# Reading a minibinder's interface with a monooxygenase

The surface this binder covers is partly helix and partly sheet, with loops at its margins, and it mixes greasy side chains with polar and charged ones. It belongs to an antibiotic biosynthesis monooxygenase from Alphaproteobacteria, shown here in what may be a single domain. A 66-residue minibinder lays its first helix across this surface, with support from a second.

Target sequence: MSKHALFLHHRTKPGARDAVQQVWQKHMQPAIEANEGHEVYVYSFGIGPDTICAFQVYGSAEDANAFLKIPAYLAYELEVAPLLDGPPHVEVLRPQWIKGKSFAQPGPVKL

Starting binder: GEEEEEELSEAEKEAYENYFIELIPAALLVRRIYRENPDMSPEELQKIYDKLIKIIDEILEKALNQ

A model of the two together, with the target as the first chain:
């Protein structure tokens, strides 16, 4: 059983990054919180204003496949589509080493 | 019952990795279809995704039976 990871880099339309996060919070965050198949999920704003990265680790390719089939995933993709600037850059990855630590959630950050 | 909980062969590992790789572009294709056809209902778009998933599932099943 090999862990699998997914790296997604999205470009949002100018000014739309907070709206993209709100769509993600609506559909993806609760589904991810409930999903035993996710071992790691990091949702990040890029330092510039128009990029988002999502890095996630699943316990297996089967767990990743199962998550991509849930209704919340397609609902997210459809609602977010008009806010994004083109397709994401996507990498499918096989983690070779992972270090983890308990994390407090980041507080709200506005620039 | 599949034998997924036991140690997988290299061919089986490759089949599952290819399945995962194919699902991502299927979801992105549906998103592109919606962007180009904004009058399509979410129900119609879900049906397209389900058909794509079914095709990819059949490919995986064949690969696992090889």
């Amino acid at each position: 059983m090999s862990k699998h990871a997914l790296f997604l880099h999205h470009r949002t339309k100018p000014g739309a990054r907070d709206a993209v996060q709100q769509v993600w919070q609506k559909h993806m965050q609760p589904a991810i919180e409930a999903n035993e198949g996710h071992e790691v999920y990091v949702y990040s704003f890029g330092i510039g204003p128009d990029t988002i990265c999502a890095f996630q680790v699943y316990g297996s390719a089967e767990d990743a496949n199962a998550f991509l089939k849930i209704p919340a995933y397609l609902a997210y993709e459809l609602e977010v589509a008009p806010l994004l600037d083109g397709p994401p850059h996507v990498e499918v990855l096989r983690p070779q080493w992972i270090k983890g630590k308990s994390f407090a959630q980041p507080g709200p950050v506005k620039l | 019952g599949e034998e997924e909980e036991e140690e997988l062969s290299e061919a089986e590992k490759e089949a599952y990795e290819n399945y995962f790789i194919e699902l991502i572009p299927a979801a992105l294709l549906v998103r592109r279809i919606y962007r180009e056809n904004p009058d399509m209902s979410p129900e119609e778009l879900q049906k397209i995704y389900d058909k794509l998933i079914k095709i990819i599932d059949e490919i995986l099943e064949k690969a696992l039976n090889q």

All structures here are predicted, and every verdict on binding is computed from them, not measured. Each candidate carries one swap in the binder and is compared with the parent, the best design up to that point.

## Around the target's His4, Asn65 and Lys69

The binder's Phe20 nestles among the target's His4, Leu6, Ala64, Asn65, Leu68 and Val92, and its backbone hydrogen-bonds to Asn65. Is predicted binding lower or higher after F20S? Lower. The candidate finds no reliable placement on the target. Serine is much smaller than phenylalanine, and this parent probably depends on the ring's broad contact.

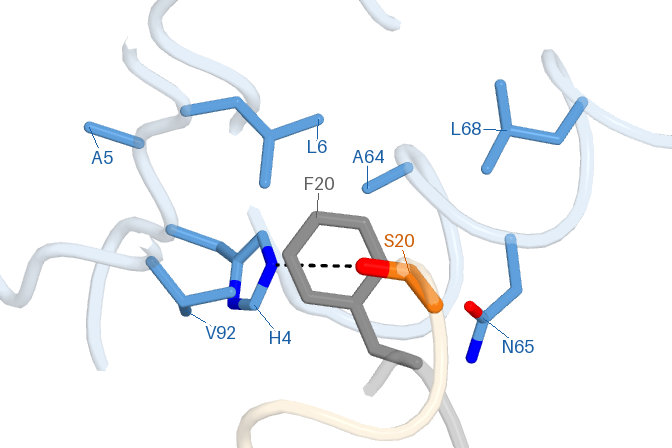
F20S beside the target's His4, Leu6, Asn65, Leu68 and Val92, with the old side chain gray, the new one orange and target residues blue. In every panel, a dashed line is a polar contact in that particular model; the text follows the consensus of the predictions, so the two can differ.

One turn along, the binder's Leu23 rests against the target's Asn65, Leu68 and Lys69. Does L23W tend to improve or spoil modelled binding? It tends to spoil it, and the position of the binder becomes uncertain. Tryptophan is hydrophobic too, but its rigid double ring may not fit where leucine does.

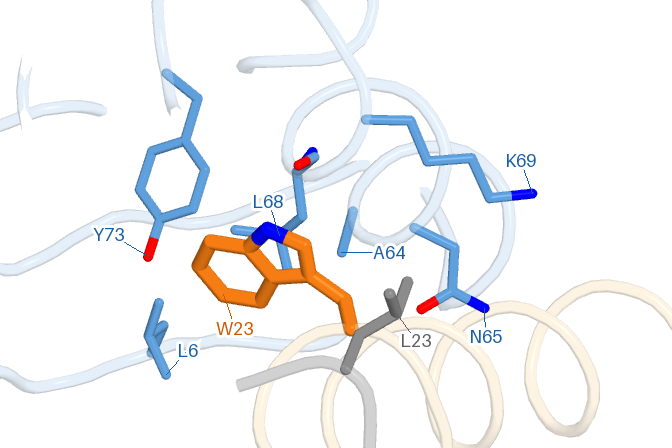
L23W laid onto the parent's pose, near the target's Asn65, Leu68 and Lys69.

Back at the binder's Phe20, the ring spans the target's strands and helix, from His4 to Leu68. Relative to the parent, is F20N predicted to be a tighter or a looser binder? Looser, with no convincing arrangement of the complex. Asparagine can hydrogen-bond, but in this setting that apparently cannot make up for the lost ring.

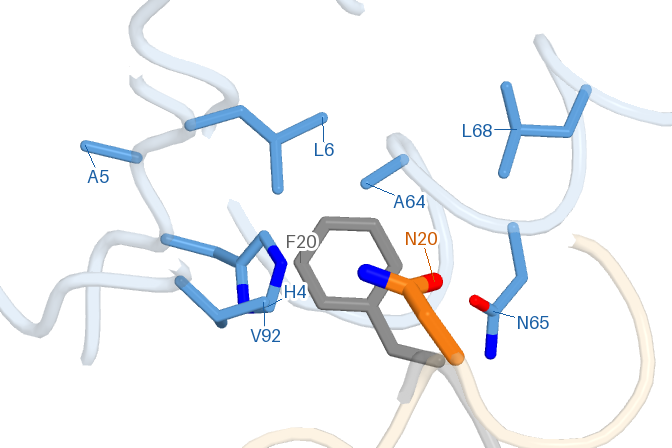
F20N with the target's His4, Leu6, Asn65, Leu68 and Val92.

The binder's Tyr19 lies along the target's Asn65 and Lys69 and hydrogen-bonds to the lysine. Would Y19L be expected to bind better or worse than the parent? Worse, and it docks without confidence. Leucine has neither the flat ring nor the hydroxyl, and both plausibly suit these polar neighbours.

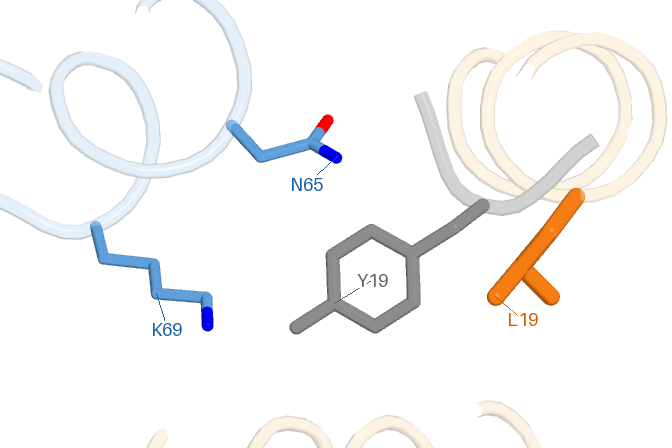
Y19L laid onto the parent's pose, beside the target's Asn65 and Lys69.

The binder's Tyr16 leans on the target's Glu62. With Y16Q, would you call the modelled binder stronger or weaker? Weaker. No dependable pose emerges. A flexible glutamine may cover this edge less well than a ring, though so little contact hardly explains the loss.

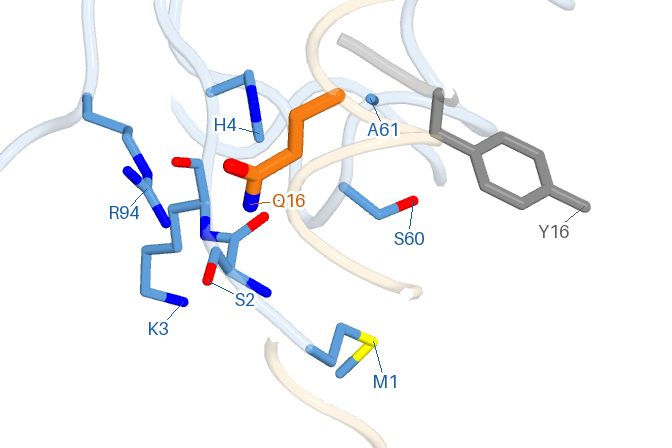
Y16Q laid onto the parent's pose, near the target's Ser2, His4, Ala61 and Arg94.

Consider L23N, which replaces the binder's leucine against the target's Asn65, Leu68 and Lys69. Does it raise, lower or preserve predicted binding? It lowers it, again leaving the placement unsettled. Asparagine is near leucine in size but polar, and a poorer helix former. Together with tryptophan, it suggests that both shape and hydrophobicity matter here.

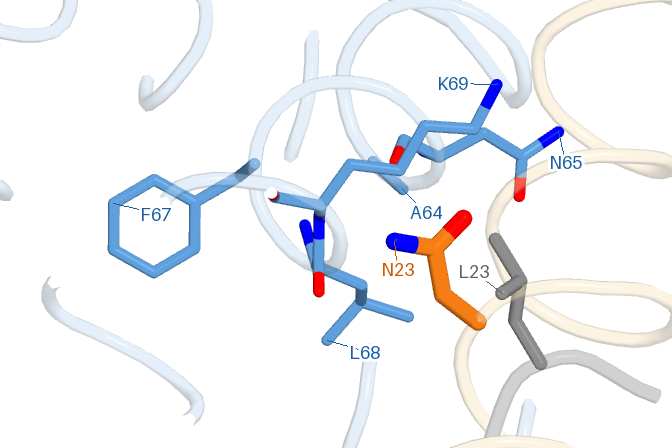
L23N laid onto the parent's pose, near the target's Asn65, Leu68 and Lys69.

## Over the target's strands

The binder's Ile21 only grazes the target's Val92. Is computed binding lower or higher after I21L? Higher, so this candidate becomes the parent. Leu21 settles against Val92, probably because its branch sits farther from the backbone, which also suits a helix. The binder's Glu10 gains a salt bridge to the target's Arg94, and its Glu17 trades contact with His4, hydrogen bond included, for packing against Arg94. The binder's Ile24 loses the target's Val90, so the gain may reflect a wider adjustment.

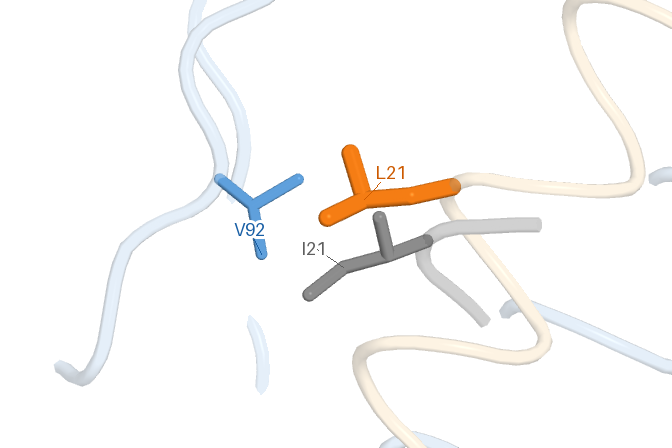
I21L beside the target's Val92.

Next door, the binder's Phe20 still fills the space lined by the target's His4, Leu6, Asn65, Leu68 and Val92. Does F20T tend to improve or spoil predicted binding? It spoils it badly, and no trustworthy complex results. As with serine and asparagine, the binder at this stage seems unable to spare the ring.

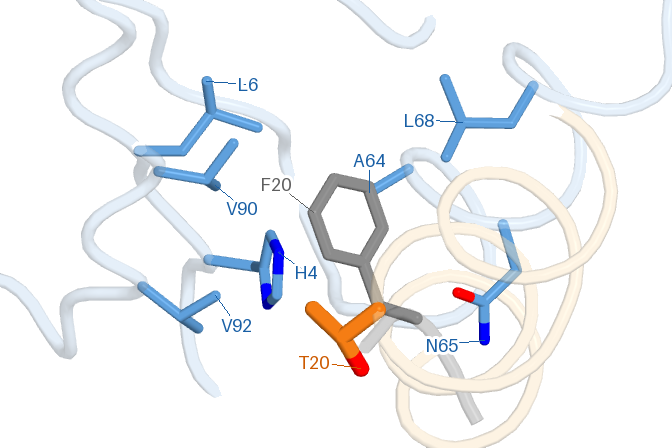
F20T laid onto the parent's pose, among the target's His4, Leu6, Asn65, Leu68 and Val92.

## The two ends of the binder's first helix

Near the helix's far end, the binder's Arg35 has no lasting contact with the target. Is R35M modelled as a tighter or a looser binder than the parent? Far tighter, and it joins I21L in the new parent. Met35 reaches the target's Ala81 and Pro82, while the binder's Arg31 loses its packing against Glu77 but keeps the salt bridge. A flexible, uncharged side chain likely suits this small nonpolar patch and gives the helix another anchor.

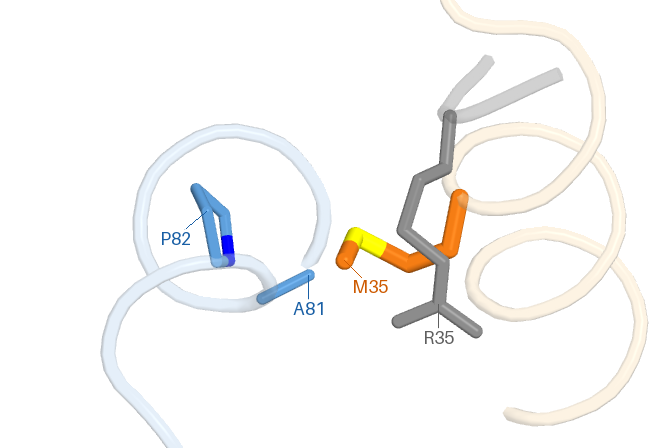
R35M beside the target's Ala81 and Pro82.

Toward the near end, the binder's Tyr19 touches the target's Asn65 and hydrogen-bonds to Lys69. Would Y19T bind better or worse in the prediction? Worse. Thr19 keeps Asn65 but loses the bond to Lys69. Elsewhere the binder's Leu23, Ile24 and Arg31 gain packing against the target's Lys69, Leu6 and Glu77 respectively, while its Phe20 loses packing against Asn65. Threonine has a hydroxyl but is probably too short; like leucine, it cannot reproduce tyrosine's polar reach.

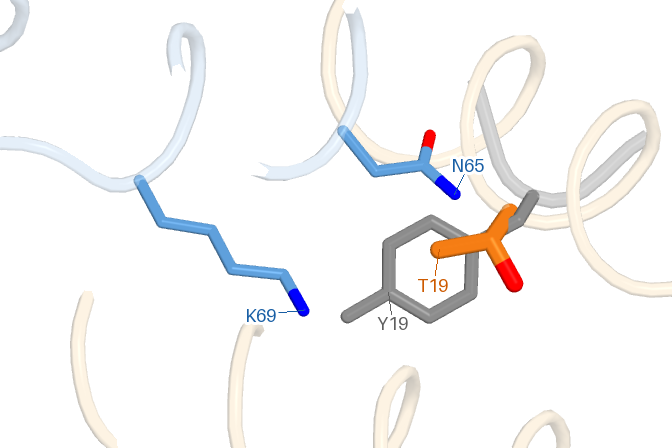
Y19T beside the target's Asn65 and Lys69.

The binder's Lys13 just brushes the target's Met1 and Ser2. With K13L, is the predicted binder stronger or weaker? Neither; it is comparable, and the parent stays. Leu13 meets the target's Ser2 and Arg94, and the binder's Leu23 picks up Lys69. Leucine probably earns little against such polar partners at the rim.

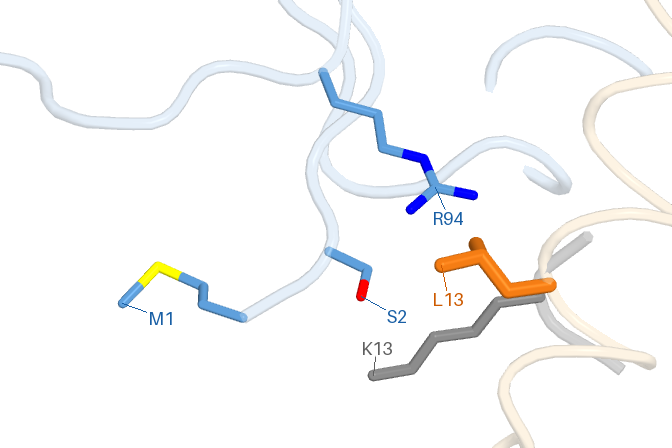
K13L near the target's Met1, Ser2 and Arg94.

Consider S9T, in the binder's loop just before the helix, where serine makes no regular contact with the target. Does it raise, lower or preserve modelled binding? It preserves it, and the swap is not kept. Thr9 also stays clear, although the binder's Lys13 now lies against the target's Ser2. An extra methyl group away from the interface presumably changes little.

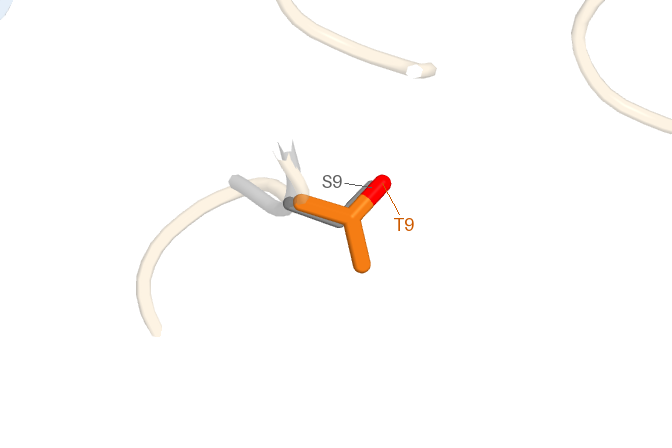
S9T, with no target residue close enough to be drawn.

## Along the target's helix from Glu77 to Pro82

The binder's Tyr34 sits against the target's Leu78. Is predicted binding lower or higher after Y34W? Much lower, with no credible docking. The larger ring system may crowd this spot, and it also lacks tyrosine's hydroxyl.

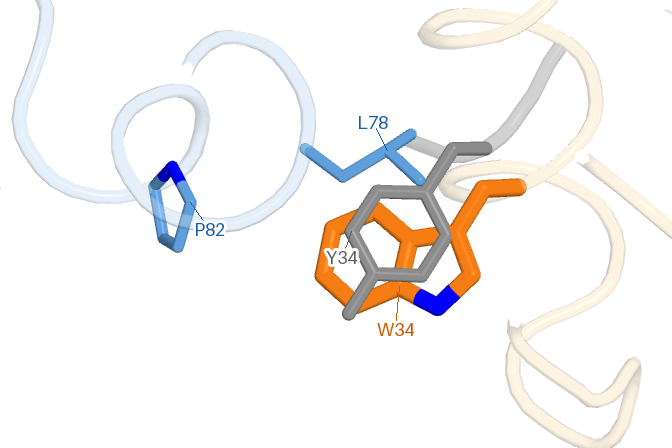
Y34W near the target's Leu78 and Pro82.

The binder's Met35 covers the target's Ala81 and Pro82. Does M35Q tend to improve or spoil computed binding? It tends to spoil it. Gln35 still touches Ala81 and even hydrogen-bonds to its backbone, but it loses Pro82. With arginine also inferior to methionine, nonpolar coverage appears to be worth more here than a polar tip.

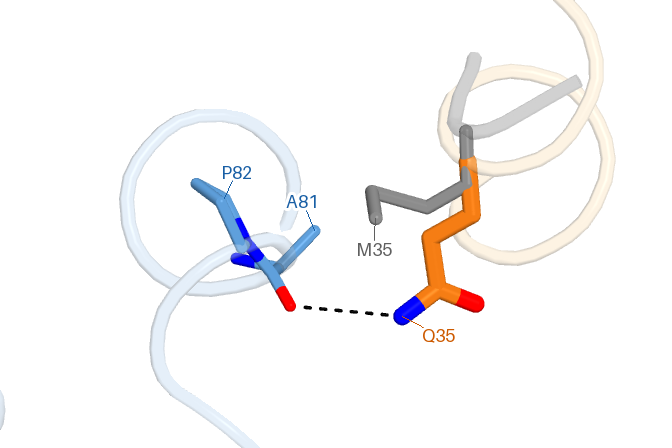
M35Q beside the target's Ala81 and Pro82.

The binder's Arg31 forms a salt bridge with the target's Glu77 and lies against Ala81. Is R31G expected to be tighter or looser than the parent? Far looser, and its pose is unreliable. Glycine removes the charge and the packing, and it tends to destabilize helices; any of these could contribute.

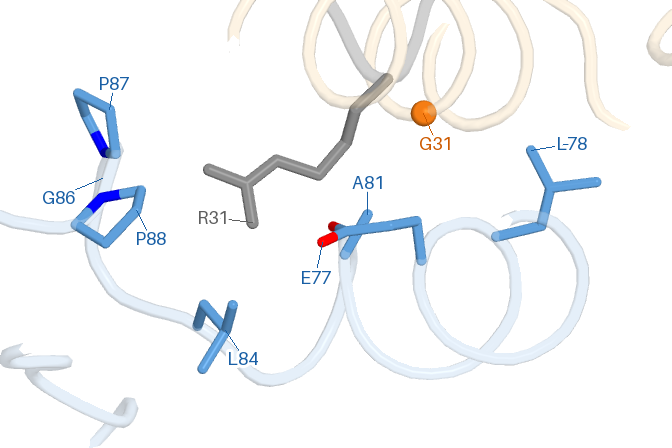
R31G near the target's Glu77, Leu78, Ala81 and Gly86.

Return to the binder's Tyr34 and its contact with the target's Leu78. Would Y34F be predicted to bind better or worse? Worse. Yet Phe34 keeps Leu78 and adds Pro82. The binder's Glu17 also regains its packing and hydrogen bond with the target's His4, and its Tyr19 packs against Lys69, while its Phe20 loses packing against Asn65. These contacts do not explain the decline, but tyrosine outperforms both aromatic alternatives.

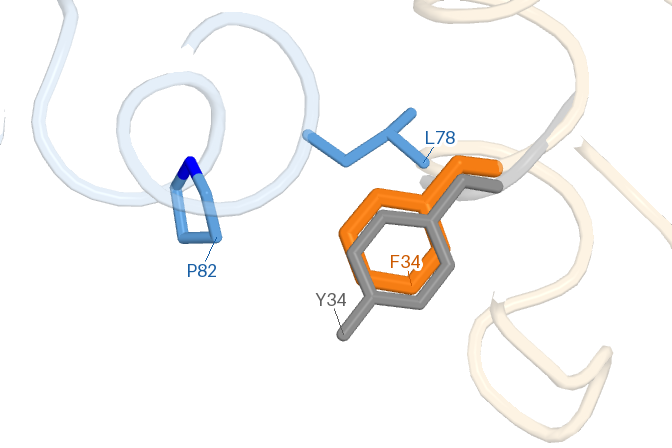
Y34F beside the target's Leu78 and Pro82.

## Between the target's His4 and Asn65

In the parent carrying I21L and R35M, Phe20 contacts the target's His4, Leu6, Ala64, Asn65, Leu68 and Val92. If F20T is made here, is the modelled binder stronger or weaker? Stronger, and the swap is kept. Thr20 hydrogen-bonds to His4 and Asn65, retains the backbone bond to Asn65, and nestles against His4 and Val92. The binder's Glu17 gains packing against His4, and its Tyr19 and Leu23 against Lys69.

The same swap fares far worse without R35M, the only difference between the two parents. Perhaps Met35 holds the helix well enough that the ring can go, letting threonine serve the site's polar groups. A swap's predicted value can depend on a residue several turns away.

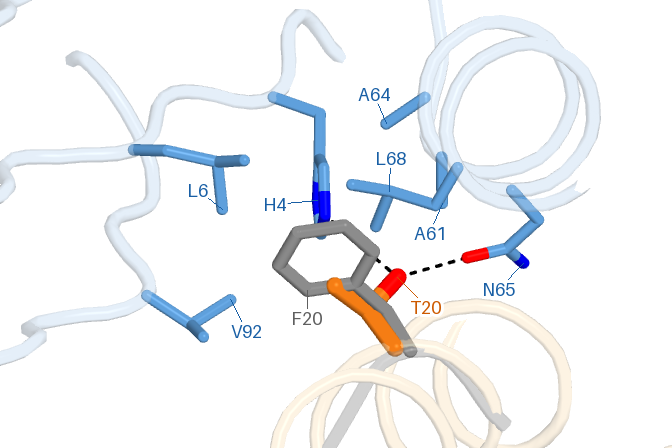
F20T among the target's His4, Leu6, Asn65, Leu68 and Val92.

## What this surface asks of a binder

The best design is F20T+I21L+R35M. It is predicted to bind far better than the starting binder, with a confidently modelled interface.

Final binder: GEEEEEELSEAEKEAYENYTLELIPAALLVRRIYMENPDMSPEELQKIYDKLIKIIDEILEKALNQ

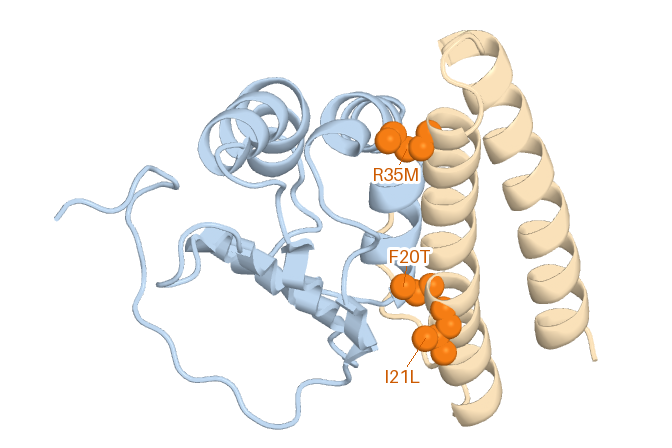
The whole final complex, with the target pale blue, the binder pale orange and the side chains that differ from the start as orange spheres.

The predictions favor a helix held at well-separated points. At one end, they favor binder Met35 over the target's Ala81 and Pro82, Tyr34 against Leu78, and Arg31 paired with Glu77. Toward the other, they favor binder Leu21 against the target's Val92, Leu23 against Leu68, Tyr19 reaching Lys69, and Tyr16 beside Glu62. Binder position 20 does best as a threonine bonded to the target's His4 and Asn65 when Met35 is present; without it, phenylalanine beats every small polar replacement tried.

The swaps at binder positions 9 and 13 make little predicted difference. The models argue against tryptophan at 23 or 34, phenylalanine at 34, polar side chains at 23 or 35, shorter replacements for the tyrosines at 16 and 19, and glycine at 31. They reward side chains that match the local shape and chemistry, and extra contacts alone do not ensure that match.